# Tuning a minibinder against a flavin reductase

The starting design was an 86-residue minibinder, modelled with its β-sheet lying across a helix of the target, the reductase component of p-hydroxyphenylacetate 3-hydroxylase from Burkholderiales. Every structure and binding outcome here was computed, and none was measured.

Target sequence: MDLPTPAALRAALGRFATGVTIVTTQAPDGAPVGLTVNSFNSLSLQPPLVLWSLALTSRARGIFQTAAFRAIHVLAAGQQALAQRFASREGDRWAGVDWTPSAHGAPLLNGCAAVLECRQRRCYVEGDHVLFVEEVLRCQHHAAAAPLLYHAGRFEIMASRSA

Starting binder: MKVTKLDGYYEVDAKEKGLDFFFVYSPKSNKILSRNPNQENATREEVREAAEKIIRRLFGEDVRFRISARKDEDGYWYVSVRLLKR

Modelled complex:
Amino acid sequence: MDLPTPAALRAALGRFATGVTIVTTQAPDGAPVGLTVNSFNSLSLQPPLVLWSLALTSRARGIFQTAAFRAIHVLAAGQQALAQRFASREGDRWAGVDWTPSAHGAPLLNGCAAVLECRQRRCYVEGDHVLFVEEVLRCQHHAAAAPLLYHAGRFEIMASRSA
Amino acid sequence: MKVTKLDGYYEVDAKEKGLDFFFVYSPKSNKILSRNPNQENATREEVREAAEKIIRRLFGEDVRFRISARKDEDGYWYVSVRLLKR
Repeated sequence: MDLPTPAALRAALGRFATGVTIVTTQAPDGAPVGLTVNSFNSLSLQPPLVLWSLALTSRARGIFQTAAFRAIHVLAAGQQALAQRFASREGDRWAGVDWTPSAHGAPLLNGCAAVLECRQRRCYVEGDHVLFVEEVLRCQHHAAAAPLLYHAGRFEIMASRSA
Repeated sequence: MKVTKLDGYYEVDAKEKGLDFFFVYSPKSNKILSRNPNQENATREEVREAAEKIIRRLFGEDVRFRISARKDEDGYWYVSVRLLKR
């Protein structure tokens, strides 16, 4: 029995459209840390849990694995540039970014469709990723904000209604 | 023991006395943190002692530091180390 190739699996997974998030935390030296993630999903309402995963090769793995608190930002359609900034390997992702610290130190980004302030509940190393289970401590949303989408390796927006 | 240098900090994978540790070390803040799930039969003192040995292997036998180890409600060991200057 043959397992799927990585290319075949990626192609299949690409058919599943997602939202786009930026997850932020504070490094041990106080510096802001953030990265763009499309592996976010809901998990539980009682207790309030969400999940996301991070490649073991990520430069942020150690910081997120050891940090207690983070914030997860569901991006709005107009935030593609912000998503690209936090997905890139460029030097200073934070220069010129509009943010304020949460009560626990995680950066809060403005203009998002939703923000979830979280405490890391558990993490699991599985295959080539670490899976985080997060307890949501506080959440806010803006129902009028159209979400930024990710599909087939591309950022997309929802089509306008004809009427 | 494996040490990986990153921008502004180090990741350390180590095993001591059968206990696995993944540390993040920040030279700027002199903080070292670990949070590990797979220590279910270890006592606080065993975790502390193993972590102390790893710290001395990394920084020398005469390094001064404060260390705490606690188990959170989900069974994860949280180890926090602060290196002391003198």

The binder's Tyr9, Glu11, Phe22 and Val24 covered the target helix running from Arg61 to Thr66. On one side, binder residues met the target's Pro28–Asp29 loop and Arg59. On the other, the binder's Arg35, Asp74 and Tyr76 reached the target strand carrying Arg119 to Cys123. Each trial mutated the best binder so far, called the parent, and was judged against it.

## The sheet over the target helix

The first trial was Phe22Leu/Ser34Gly/Arg44Glu. Phe22 had rested on the target's Arg61, Gly62 and Gln65, Ser34 only grazed Thr66, and Arg44, in a binder helix, had no lasting contact. In this variant, the predicted interaction with the target was strengthened, and it became the parent. Leu22 lay against Gly62, Gln65 and Thr66, while positions 34 and 44 stayed peripheral. Leucine may fit the helix surface more comfortably than a ring, but none of these mutations was tested alone.

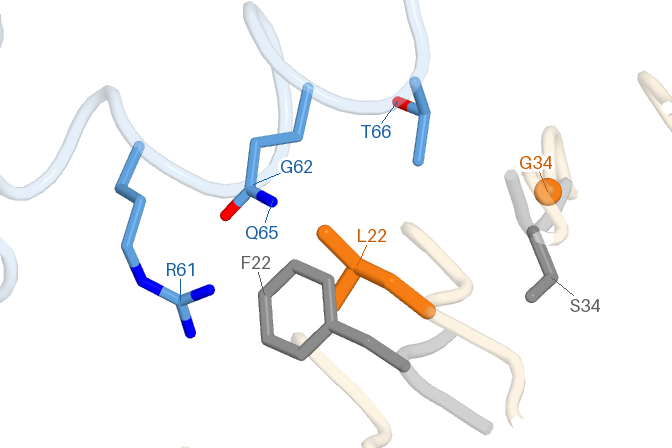
Phe22Leu and Ser34Gly beside the target's Arg61, Gly62, Gln65 and Thr66, with old side chains in gray, new ones in orange and target residues in blue. Here and below, any dashes link polar atoms that lie close in one sampled model; the discussion ignores those that don't recur across predictions.

Next came Arg35Leu, replacing a strand residue that leaned on the target's Thr66 and Gln120 and hydrogen-bonded to the latter. Its computed effect was to reduce binding, so the parent stayed. Leu35 touched Gln65 and Thr66 but lost Gln120, probably because it lacks arginine's reach and polar tip. Hydrogen bonds gained elsewhere with the target strand did not compensate.

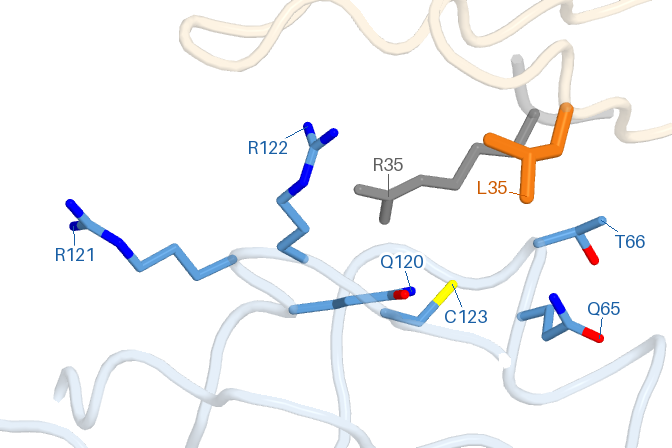
Arg35Leu with the target's Gln65, Thr66 and Gln120 to Cys123.

Val24Ile added a methyl group to a strand residue nestled among the target's Pro28, Gly62, Ile63 and Thr66. The prediction was that this binder would bind far worse, and it was dropped. The model could no longer place it reliably on the target. Valine may already fill the available space, though there were no trustworthy contacts to confirm crowding.

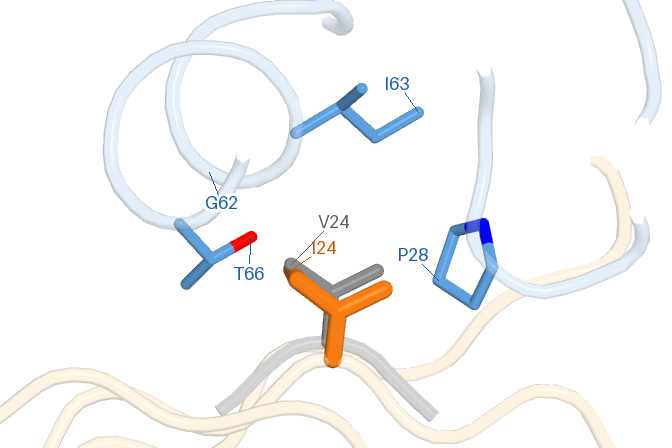
Val24Ile among the target's Pro28, Gly62, Ile63 and Thr66.

Leu33Gln put an amide at a strand position that had been touching only the target's Pro28. The modelled interaction grew stronger, and the mutation was carried forward. Gln33 kept Pro28, settled against Thr66 and hydrogen-bonded to that threonine's side chain and backbone. Glutamine seems suited to this mixed surface because its stem can pack while its tip finds polar partners.

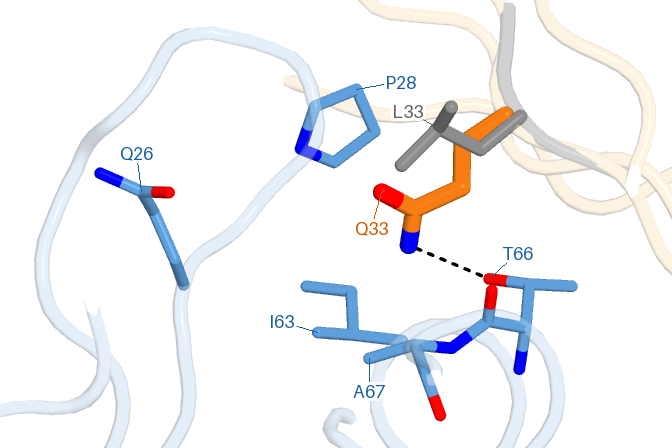
Leu33Gln near the target's Pro28, Ile63, Thr66 and Ala67.

## The arginines on either flank

Asp72Asn removed the charge from a binder strand residue that formed a salt bridge with the target's Arg119. This reduced predicted binding and was not kept. Asn72 hydrogen-bonded to the backbone of Gln120 instead, and the binder's nearby Asp74 lost its salt bridges to Arg119 and Arg121. The charge probably helps hold this whole acidic stretch against the target's arginines.

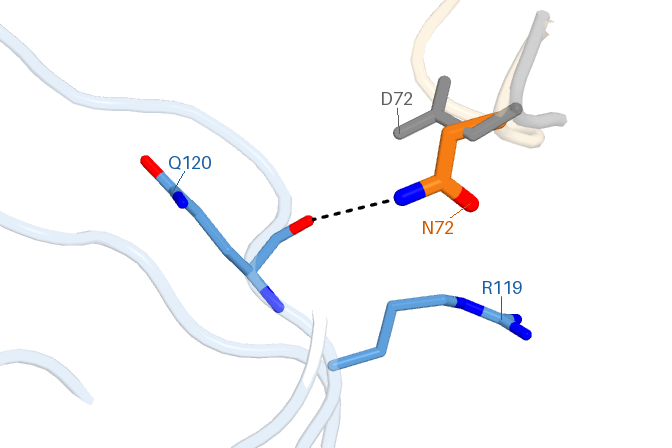
Asp72Asn beside the target's Arg119 and Gln120.

On the opposite flank, Leu6Ile changed a residue in the binder's first strand that lay against the target's Arg59. The variant was expected to bind better and became the parent. Ile6 still touched only Arg59, but the binder's Tyr9 regained contact with Pro28 and Ser26 hydrogen-bonded to Asp29, while Gln33 gave up its bond to the Thr66 backbone. Side chains branched at the β-carbon favor strands, so isoleucine may have steadied the sheet.

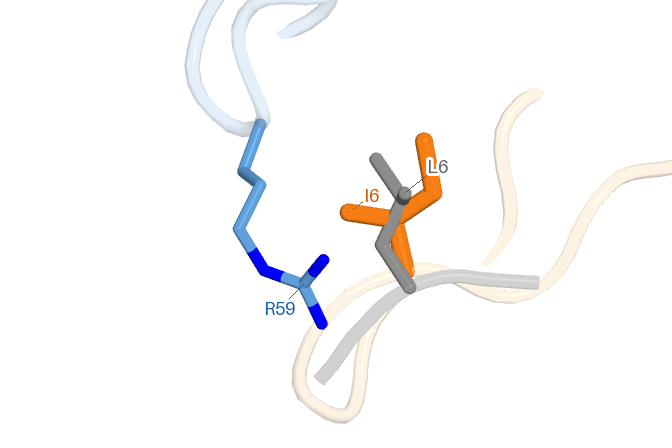
Leu6Ile against the target's Arg59.

Arg35Leu was then tried on this newer parent, where the arginine touched the target's Thr66 and hydrogen-bonded to Gln120 and the backbone of Arg121. The computed interaction was greatly weakened, and Arg35 stayed. Leu35 held no persistent contact, and the binder's Ser26 and Asp72 let go of Asp29 and Arg119, respectively. Losses on both flanks suggest that the arginine helps seat the entire sheet.

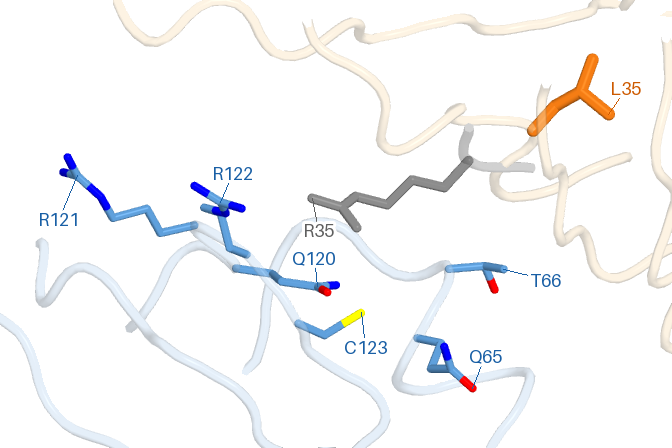
Arg35Leu with the target's Gln65, Thr66, Gln120 and Arg121.

## The end of the helix and the neighboring strand

Tyr78Phe took the hydroxyl off a ring in the binder's last strand that rested on the target's Thr66 and Ala68. It lowered predicted binding and was set aside. Phe78 kept the same partners, and the only loss was the packing of the binder's Glu11 on Gly62. The contacts do not explain why the hydroxyl mattered.

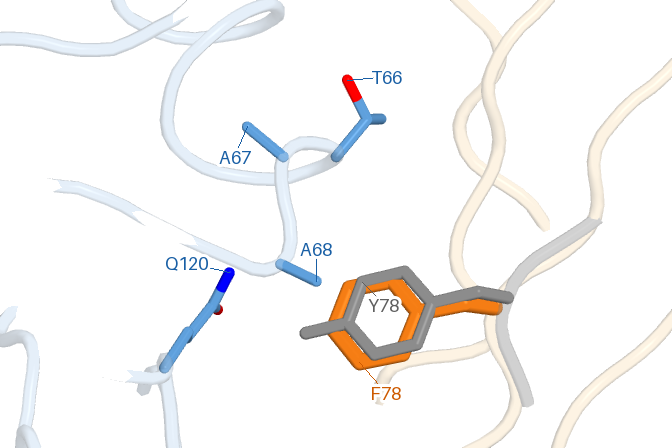
Tyr78Phe over the target's Thr66, Ala67 and Ala68.

Tyr78Pro replaced that same residue, and its cover over Thr66 and Ala68, with proline. The model expected much poorer binding, so tyrosine remained. Pro78 made no lasting contact, and the binder's Ser26 and Asp72 again lost their bonds to the target. Proline lacks both the aromatic surface and a backbone NH, so it probably disturbed the strand as well as the packing.

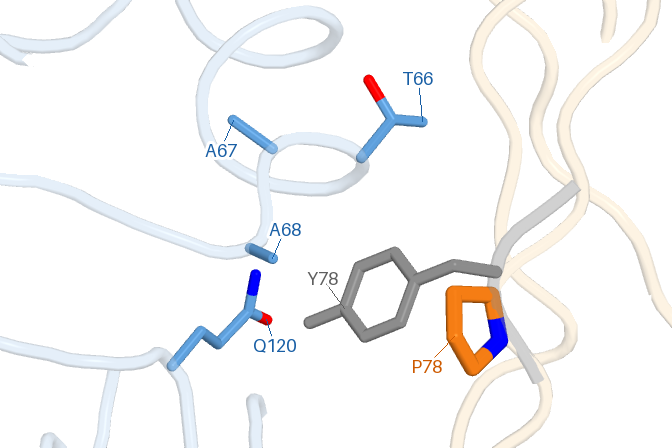
Tyr78Pro beside the target's Thr66, Ala68 and Gln120.

Asp72Glu lengthened the binder's partner for Arg119 by one carbon while keeping its charge. The predicted interaction was sharply weakened, and the parent was unchanged. Glu72 merely brushed the target's Phe69, and neither it nor the binder's Asp74 paired with Arg119. Taken with the asparagine trial, this suggests that the site needs a negative charge at aspartate's particular reach.

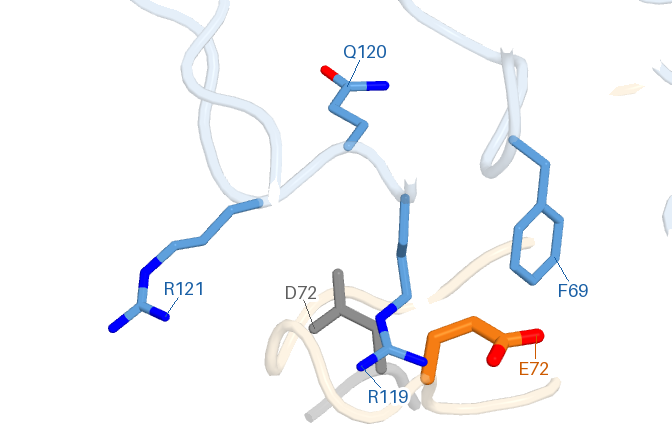
Asp72Glu near the target's Phe69, Arg119, Gln120 and Arg121.

## Around the target's Arg59 and Arg61

Glu11Asp shortened a strand residue that formed a salt bridge with the target's Arg61, packed against Gly62 and hydrogen-bonded to its backbone. It did essentially nothing to computed binding, and Glu11 was retained. Asp11 lost Gly62 but kept Arg61, which also paired with the binder's Asp13. That added pairing may have offset the loss.

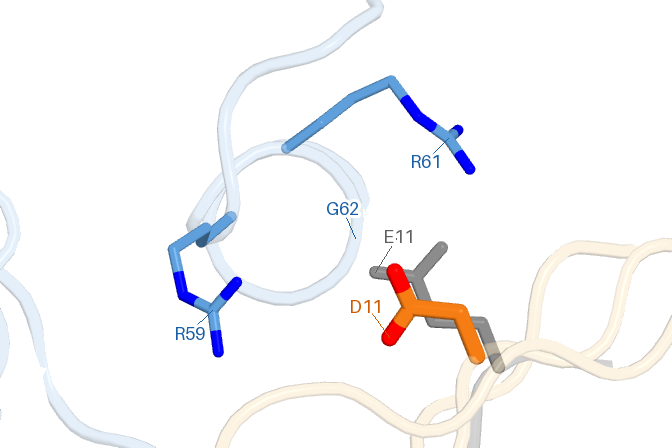
Glu11Asp with the target's Arg59, Arg61 and Gly62.

Ile6Val trimmed the side chain lying against the target's Arg59. This binder was predicted to bind about as well as the parent, which kept its place. Val6 made the same contact. Valine shares isoleucine's β-branch and leucine does not, which fits the idea that branching matters more than size here.

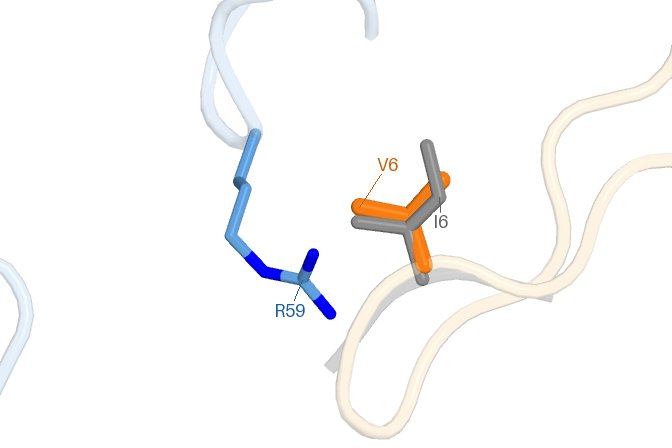
Ile6Val against the target's Arg59.

## The binder's loops and the sheet between them

Asp7Gly/Asp72Asn/Glu73Ala neutralized acids on both flanks. Asp7, in a loop, had formed a salt bridge with the target's Arg59. Asp72 and the loop residue Glu73 had paired with Arg119, although Glu73 also sat near the target's like-charged Glu135. The modelled interaction was weakened, and the variant was discarded. Gly7 and Asn72 only skimmed the target, Ala73 lost contact, and the binder's Asp74 parted from Arg119. Lost charge pairing is a likely cause, but Asp72Asn had already hurt alone, so the other mutations' effects are unknown.

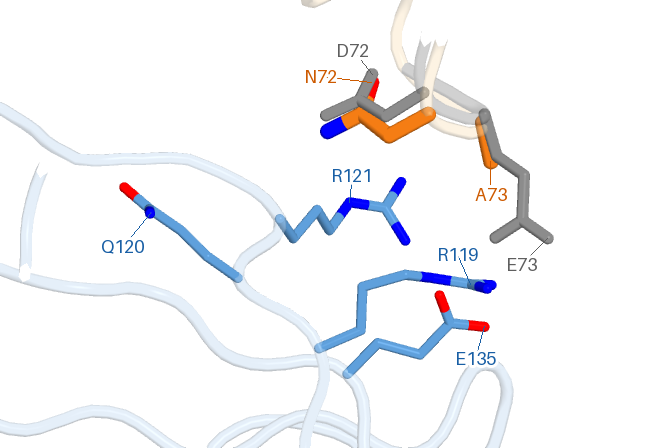
Asp72Asn and Glu73Ala near the target's Arg119, Gln120, Arg121 and Glu135.

Asp7Tyr/Tyr9Arg/Gly34Thr also replaced the acid paired with Arg59. Tyr9 had packed against the target's Ala27, Pro28, Asp29 and Ile63 and hydrogen-bonded to Asp29, while Gly34 hardly reached Thr66. Predicted binding fell steeply, and the parent stood. No dependable bound arrangement emerged. Losing the acid, losing the ring or crowding position 34 could each have contributed.

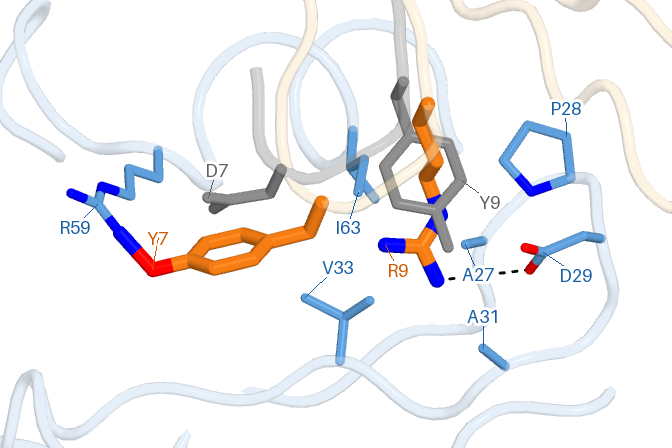
Tyr9Arg and Asp7Tyr with the target's Ala27 to Asp29, Arg59 and Ile63.

Gly34His placed a ring between the binder's Gln33 and Arg35, where glycine only grazed the target's Thr66. The variant was expected to bind far worse and was not adopted. His34 likewise just grazed Thr66, but the binder's Ser26 and Asp72 lost their holds on Asp29 and Arg119. The added bulk may have distorted the binder or shifted its seating.

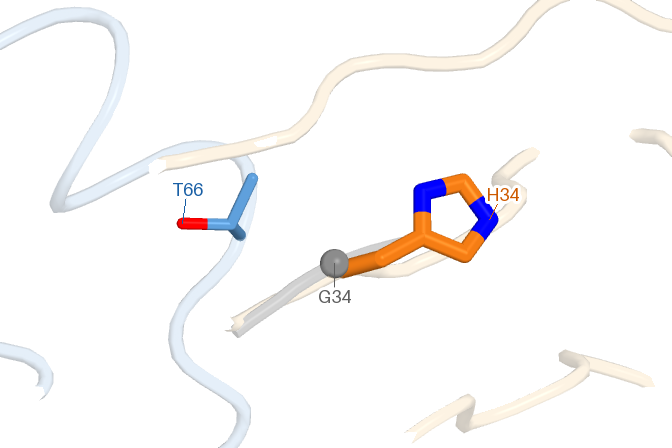
Gly34His beside the target's Thr66.

## What the target wants from a binder

The best design carried Leu6Ile/Phe22Leu/Leu33Gln/Ser34Gly/Arg44Glu. Its predicted binding was far better than the starting design's, and its interface was modelled with confidence.

Best binder: MKVTKIDGYYEVDAKEKGLDFLFVYSPKSNKIQGRNPNQENATEEEVREAAEKIIRRLFGEDVRFRISARKDEDGYWYVSVRLLKR

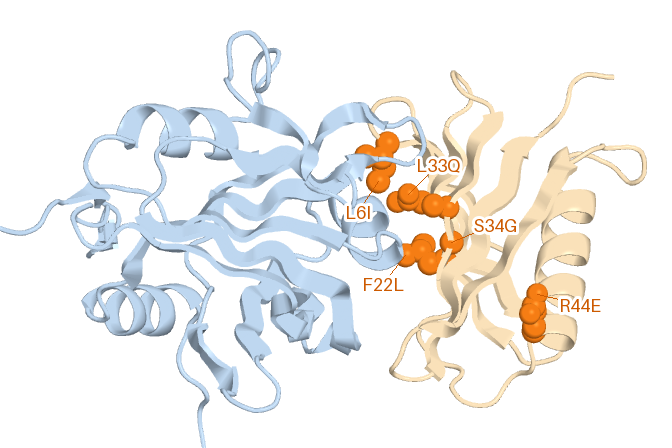
The whole complex, with the target in pale blue, the binder in pale orange and side chains that differ from the start as orange spheres.

Over the target helix, the predictions favor compact nonpolar packing, with valine at binder position 24 and possibly leucine at 22. Around the target's Thr66, they favor side chains that combine packing with polar groups: Gln33, Tyr78 and Arg35, which reaches across to Gln120 and Arg121. The binder's Tyr9 and Ser26 hold the Pro28–Asp29 loop in the model, though neither was varied alone.

On the flanks, the predictions favor acids facing the target's arginines. Binder position 72 called specifically for aspartate, with Glu73 and Asp74 alongside, whereas position 11 accepted either acid opposite Arg61. Against Arg59, a β-branched residue at position 6 did best, next to the salt bridge from Asp7. The changes to avoid, by these predictions, are extra bulk at 24 or 34, leucine at 35, phenylalanine or proline at 78, and neutralizing or lengthening Asp72.